# Side-chain choices in a minibinder for a polyketide cyclase

An exposed strand offers a binder backbone hydrogen bonds, but these say little about which side chains belong around them. That is the problem at this site on a polyketide cyclase from Mycobacteriales, where a threonine-rich strand lies beside a loop and helices bearing acidic, basic and nonpolar groups.

Target sequence: MARAYASTVVNQNVDDVWNLVRTFDAVGRWIPGAKSCVTTTTGSPAQPIRRIILTDDTVVDETLVTLDDVRRVIRYQFTSSLPRGMRSFLGTAHVRPVTDGDRAFLEWISEFDCDATIETAIVRNIGTTLTKLIAAVAAEAEGLGTRDDR

Starting minibinder, 82 residues: MRSELTAMIKQPDGSVDTLKIIIEDSGEDDDPDIVEITIEINEFSKSGRRRRLYSKRVRMSLEEAERIRKEALELFLKAFGN

Computed backbone of the complex, before any changes:
């Protein structure tokens, strides 16, 4: 079982950051190498499913596992065959307030099972992806604070 | 009831085009088979700035709304992507 992790402080209040992170259908704007993402939300209770197509035509199907607005935690898993010997994948994002002002702590974790021979390379690749992902979220969230065009 | 579909396509210049389709109960109608379908097309700039390109809300039967949603998705993917 392998793990990749990234975190950052976002110069925006915790609720505005959480409103972005909790938006399951927005992830395609933040994942590097995503060219399209189609998300559907149906059922009662709602069970969102998203299909992400990467620039190399890899298809990643994900479903929402947890949406906890009290703790500001979102969790998702892959629902299709995983590339490169990966057998399982669980993604978690968590947004917490930073007590020294109107800021937020954003962390993102990927937990996965893969072949030991490729683990180091995959951990590095996913870690790079998470770093870019949180930077894209932060940039968009901080742009909300400067947008005033009524 | 509420059902949502969102599609996004990232363009070569880094902008993102999105289609959002919402099907939900009208609630206010005497006819329980009538739903409201909302179709939105937006563009997000590279920096995340959103621009509304199209928005329409129409009432129709659920069966018609689901057909329109499927067809609109197919057209969006063809027109904005490959």
């Amino acid at each position: 079982m392998a793990r990749a992790y990234a975190s950052t402080v976002v110069n925006q209040n915790v609720d505005d950051v959480w409103n972005l992170v909790r938006t399951f259908d927005a992830v395609g704007r933040w994942i590097p190498g995503a060219k399209s993402c189609v998300t559907t939300t149906t059922g009662s209770p709602a069970q969102p499913i998203r299909r992400i197509i990467l620039t190399d035509d890899t298809v990643v199907d994900e479903t929402l596992v947890t949406l906890d607005d009290v703790r500001r935690v979102i969790r998702y898993q892959f629902t299709s065959s995983l590339p490169r010997g990966m057998r399982s994948f669980l993604g978690t994002a968590h947004v917490r307030p930073v007590t020294d002002g109107d800021r937020a702590f954003l962390e993102w974790i990927s937990e996965f099972d893969c072949d030991a021979t490729i683990e180091t390379a995959i951990v590095r690749n996913i870690g790079t992806t998470l770093t870019k992902l949180i930077a894209a979220v932060a940039a968009e969230a901080e742009g909300l604070g400067t947008r005033d065009d009524r | 009831m509420r059902s949502e579909l969102t599609a996004m396509i990232k363009q070569p210049d880094g902008s993102v085009d999105t289609l959002k389709i919402i099907i939900e109960d009208s609630g206010e109608d005497d006819d329980p088979d009538i739903v409201e379908i909302t179709i939105e097309i937006n563009e997000f700039s590279k920096s995340g700035r959103r621009r509304r390109l199209y928005s329409k809300r129409v009432r129709m039967s659920l069966e018609e709304a689901e057909r329109i949603r499927k067809e609109a998705l197919e057209l969006f993917l063809k027109a904005f992507g490959n």

All structures and binding outcomes here are computed predictions, and none comes from an assay.

At the start, the binder's first strand pairs with the target strand running from K35 to T41. Every replacement is made in the binder, and each variant is compared with the running best, initially the starting design.

## 1. K20L

Q: What does K20L, in the binder's second strand, do to binding?

A: Predicted binding is weaker. The lysine only grazes target D25, and leucine keeps no steady target contact. Although binder A7 gains packing against target V38, a nonpolar group may be a poor neighbor for the aspartate. The starting design stays.

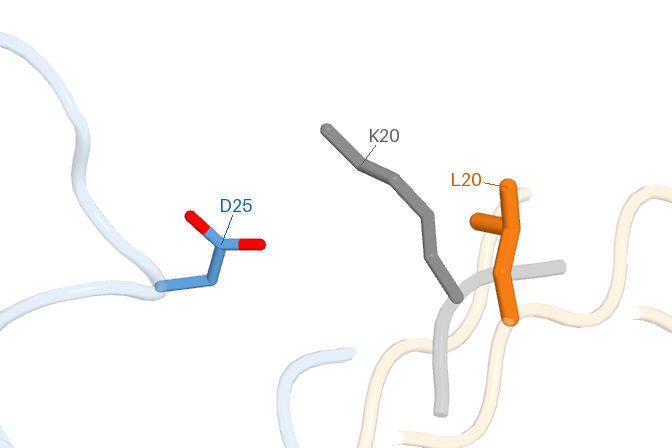
K20L near target D25, with the old side chain in gray, the new one in orange and target residues in blue. In every panel, a dashed line is a polar contact in that particular model; only those that persist from model to model count as bonds in the text.

## 2. L77V

Q: How does L77V, which shortens a side chain in the binder's helix, fare?

A: The variant is predicted to bind worse. Neither residue has a lasting contact with the target, so the contacts do not explain the result. L77 stays.

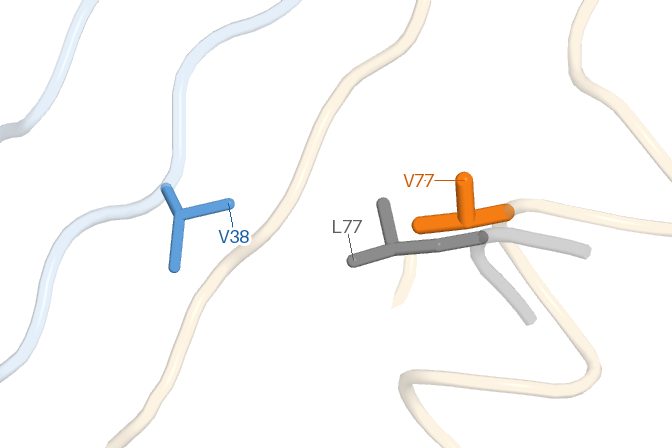
L77V, shown with target V38.

## 3. L77I

Q: What about L77I, which keeps the size but moves the branch point?

A: It is predicted to bind more weakly and is dropped. Isoleucine makes no steady target contact either. Helices generally favor leucine over beta-branched residues, but the interface itself offers no explanation.

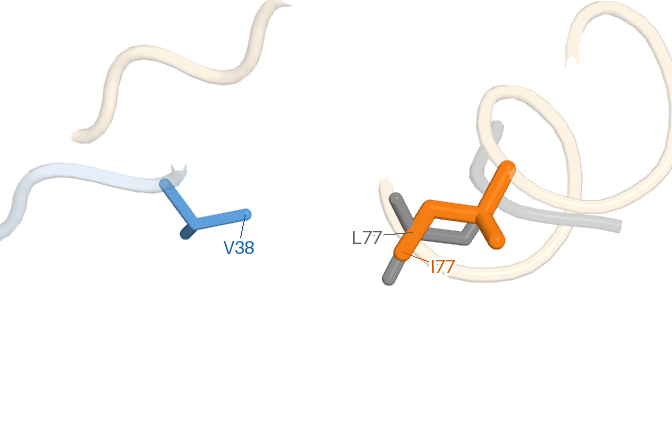
L77I, shown with target V38.

## 4. K10R

Q: What follows from K10R, an exchange of positive side chains in the binder's first strand?

A: Predicted binding is stronger. Lysine hydrogen-bonds to the backbone of target I31, whereas arginine reaches the backbones of G28, R29, I31, P32 and A34. It also rests against target P32 and keeps the packing and strand pairing with K35. Its broad guanidinium group probably suits this cluster of carbonyls.

Elsewhere, binder K20 gains a salt bridge to target D25, binder M8 leaves target R29, and binder R50 approaches the like-charged target R147. This variant becomes the running best.

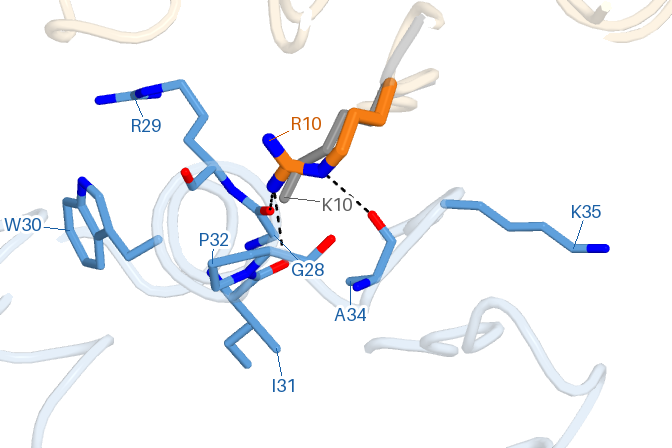
K10R beside target G28, R29, I31, P32, A34 and K35.

## 5. K20L

Q: With R10 in the binder, what is the effect of K20L?

A: Predicted binding is far weaker. The lysine now forms a salt bridge with target D25, and leucine supplies no contact in its place. The likely cost is swapping a polar partner of the carboxylate for hydrocarbon, which separating binder R50 from target R147 does not offset. K20 stays.

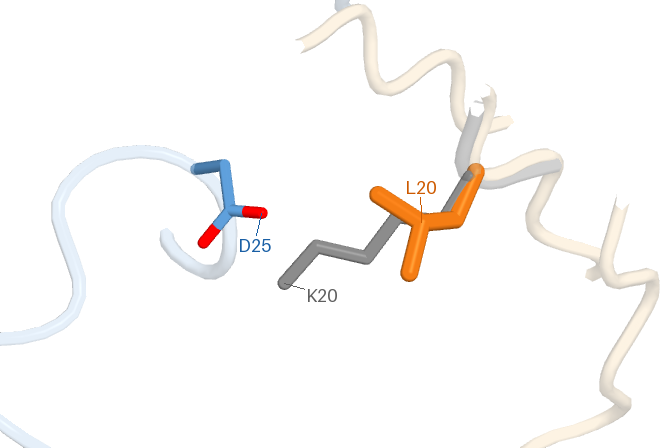
K20L, shown with target D25.

## 6. R10H

Q: How does the first-strand replacement R10H compare?

A: The variant is predicted to bind worse. Histidine lies against target R29, A34 and K35, but of arginine's side-chain hydrogen bonds it retains only that to the G28 backbone. It seems too short to span the loop. Binder M8 also shifts from target S36 and C37 toward A26 and R29. R10 is kept.

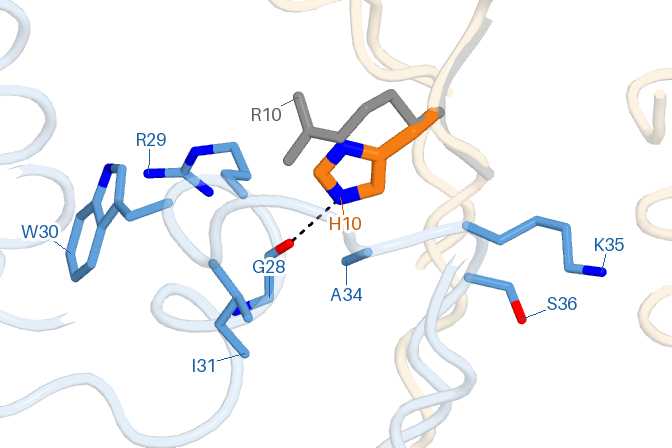
R10H with target G28, R29, I31, A34 and K35.

## 7. A7R

Q: What happens when A7R puts a long, charged side chain in the binder's first strand?

A: Predicted binding is much weaker, and the variant cannot be placed reliably on the target. Alanine only brushes target C37 and V38. Arginine may crowd the paired strands, though without a trustworthy structure that is a guess. A7 remains.

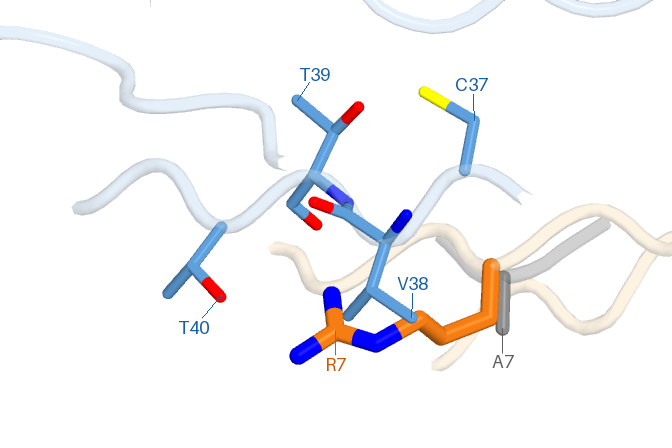
A7R laid onto the earlier design's pose, with target C37, V38, T39 and T40.

## 8. G48H

Q: What does G48H, which adds a side chain to the binder's fourth strand, do?

A: This variant is predicted to bind more tightly. Glycine has only marginal contact with target E140 and R147, while histidine settles against A136, A139 and E140 on a target helix. The ring plausibly covers surface that glycine leaves open. Binder M8 also regains target R29, and H48 joins the running best.

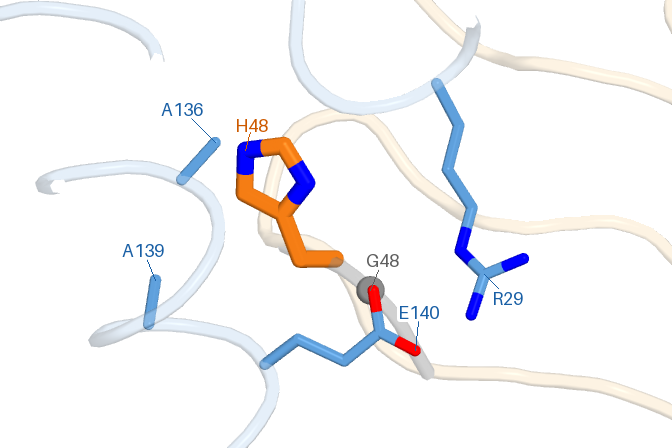
G48H with target R29, A136, A139 and E140.

## 9. F44T

Q: How does F44T, in the binder's third strand, affect binding?

A: Predicted binding is weaker. Phenylalanine lies against target R29 and E140, but threonine reaches only R29. Binder H48 also loses target A136, and binder M8 moves from target S36 and C37 to A26. The large ring appears to bridge the target's helices, and it is retained.

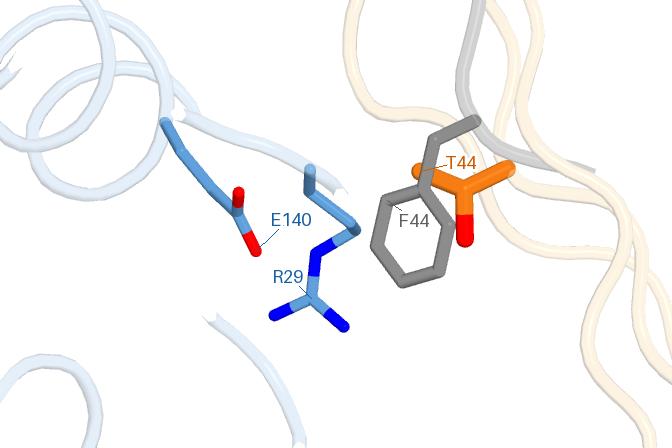
F44T with target R29 and E140.

## 10. I9V and R10A

Q: What results from making I9V and R10A together in the first strand?

A: The variant is predicted to bind far worse. Binder position 9 skims target K35 and S36 with either residue. Alanine at 10 keeps the packing and backbone pairing with target K35, but loses the packing on P32 and the hydrogen bonds to G28, I31, P32 and A34. That loss is the likelier cause, although the replacements are not separated here. Neither is kept.

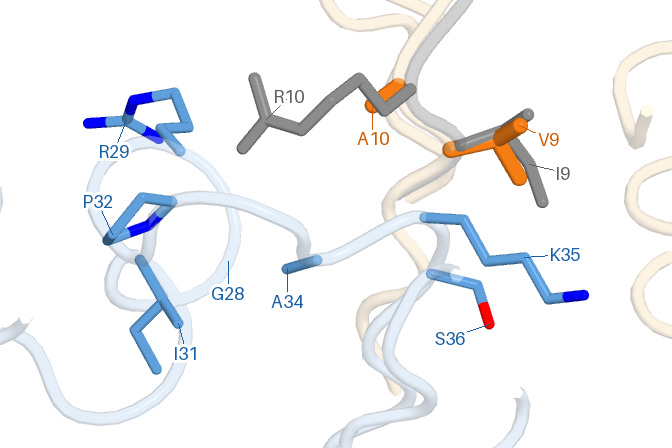
R10A and I9V with target G28, I31, P32, A34, K35 and S36.

## 11. L77V

Q: What does the helix replacement L77V do in a binder carrying R10 and H48?

A: Predicted binding is about the same. Neither residue steadily touches the target, though binder M8 gains contact with target A34. The earlier penalty therefore seems not to reflect a fixed need for leucine. The running best is unchanged.

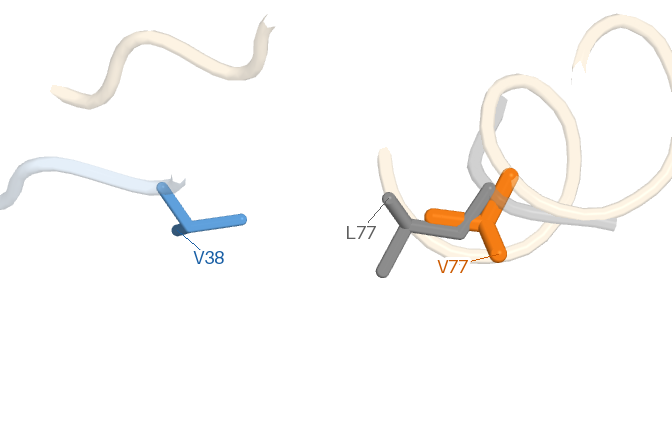
L77V, shown with target V38.

## 12. S3N

Q: How does S3N, near the start of the binder's first strand, fare?

A: It is predicted to bind about equally well. Serine lightly touches target T41 and T42, and asparagine packs against T42. Contact at this fringe of the site apparently adds little, and S3 stays.

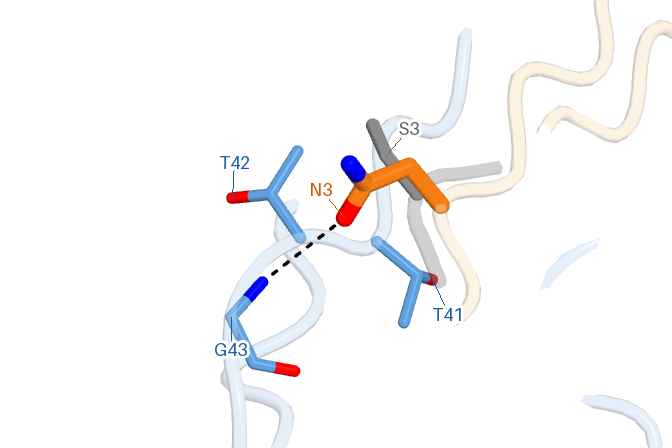
S3N with target T41, T42 and G43.

## 13. E4S and H48Y

Q: What comes of combining E4S in the first strand with H48Y in the fourth?

A: The variant is predicted to bind better. Serine keeps the backbone hydrogen bond with target T41 while removing a negative charge near target D25. Tyrosine keeps histidine's packing on target A136, A139 and E140 and extends it to W30. Meanwhile, binder F44 loses target E140, and binder M8 trades target S36 and C37 for A26.

Less repulsion and broader aromatic packing could each help, but their shares cannot be separated. Both replacements enter the running best.

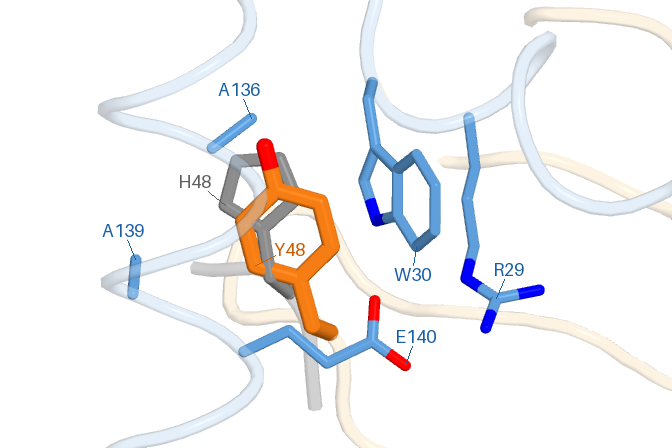
H48Y with target R29, W30, A136, A139 and E140.

## 14. I9V and K20Q

Q: What is the effect of I9V in the first strand together with K20Q in the second?

A: Predicted binding is essentially unchanged. Valine, like isoleucine, scarcely meets target K35 and S36. Glutamine gives up the salt bridge but stays in light contact with target D25. Set beside the leucine variants, this suggests that polarity matters more than charge at binder position 20. Neither replacement is carried forward.

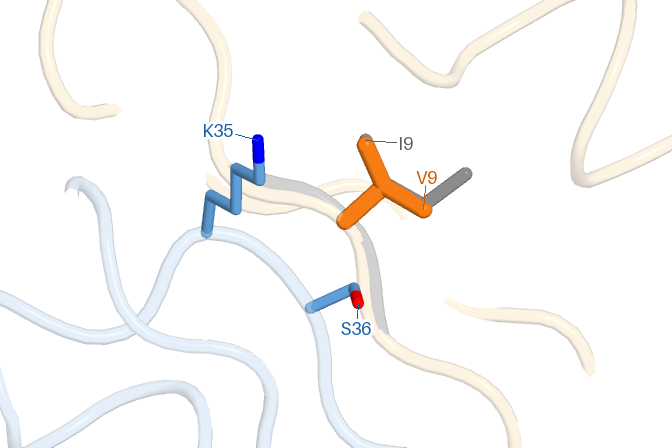
I9V with target K35 and S36.

## 15. S3I and M8H

Q: How do the first-strand replacements S3I and M8H fare together?

A: The variant is predicted to bind more weakly. Isoleucine packs against target T42, which serine only brushes. Histidine keeps methionine's contacts with target A26, G28 and C37 and adds a hydrogen bond to the D25 backbone, but loses R29. The contacts do not show which replacement is responsible, and both are dropped.

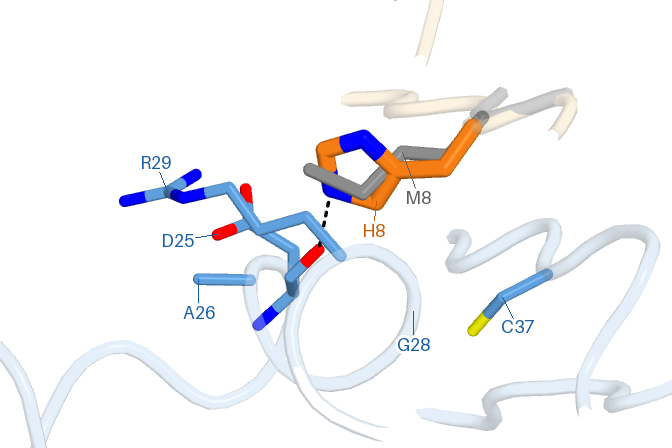
M8H with target D25, A26, G28, R29 and C37.

## 16. T6R

Q: What does T6R, which adds a positive charge to the first strand, do?

A: Predicted binding is far weaker. Threonine packs against target D25 and hydrogen-bonds to it. Arginine keeps that packing and the backbone pairing with target T39, and forms a salt bridge to D25. However, it comes close to the positive target R29, and binder K20 loses its own bridge to D25. Binder M8 also shifts its packing from target A26 to C37. The new ion pair may merely displace an existing one while adding repulsion. T6 stays.

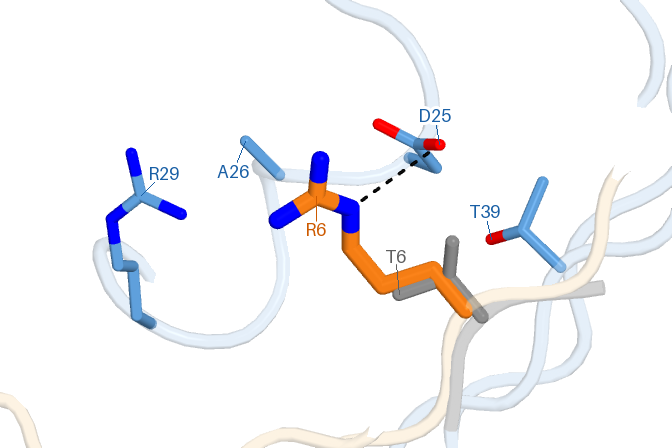
T6R with target D25, A26, R29 and T39.

## 17. M8N

Q: What happens when M8N places a shorter, polar side chain in the first strand?

A: Predicted binding holds about level. Asparagine keeps the packing on target G28 and the backbone hydrogen bond with C37, but loses methionine's contacts with A26 and R29, which therefore seem dispensable. The running best keeps M8.

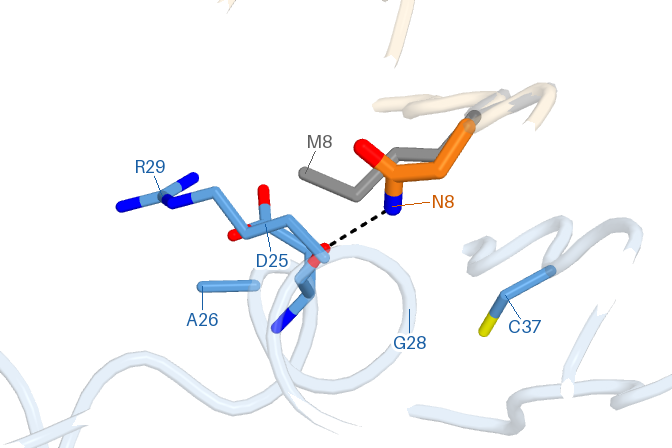
M8N with target D25, A26, G28, R29 and C37.

## The resulting design

The overall best is variant 13, which differs from the start by E4S, K10R and G48Y. It is predicted to bind far more tightly than the starting design, and its interface is modelled with confidence.

Final sequence: MRSSLTAMIRQPDGSVDTLKIIIEDSGEDDDPDIVEITIEINEFSKSYRRRRLYSKRVRMSLEEAERIRKEALELFLKAFGN

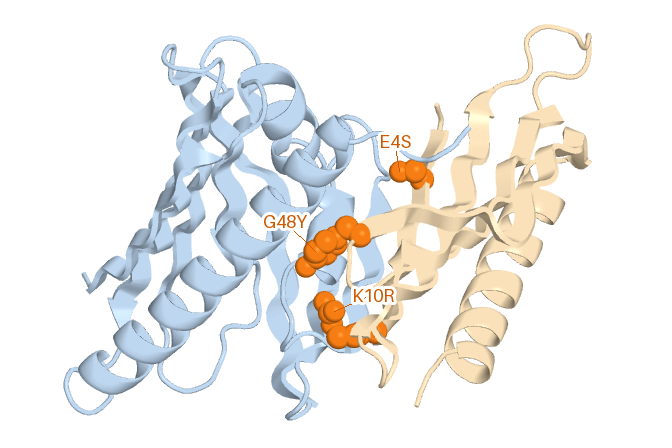
The whole final complex, with the target in pale blue, the binder in pale orange and side chains that differ from the start as orange spheres.

## What this target wants from a binder

The predictions favor a paired strand, with binder positions 4, 6, 8 and 10 making backbone hydrogen bonds to target T41, T39, C37 and K35. The clearest side-chain preference is arginine at 10, which can donate hydrogen bonds across the target backbone between G28 and A34.

Near target D25, the predictions favor threonine at binder position 6 and a polar residue such as lysine at 20. Against the target's helices, they favor aromatic rings: phenylalanine at 44 on target R29, and histidine or tyrosine at 48 on target A136, A139 and E140. Tyrosine at 48 and an uncharged serine at 4 are supported only as a pair.

The replacements to avoid, by these predictions, are arginine at binder position 6 or 7, leucine at 20, and shorter side chains at 10 or 44. Positions 3, 8, 9 and 77 tolerate some changes, depending on context, but none tried there strengthens predicted binding.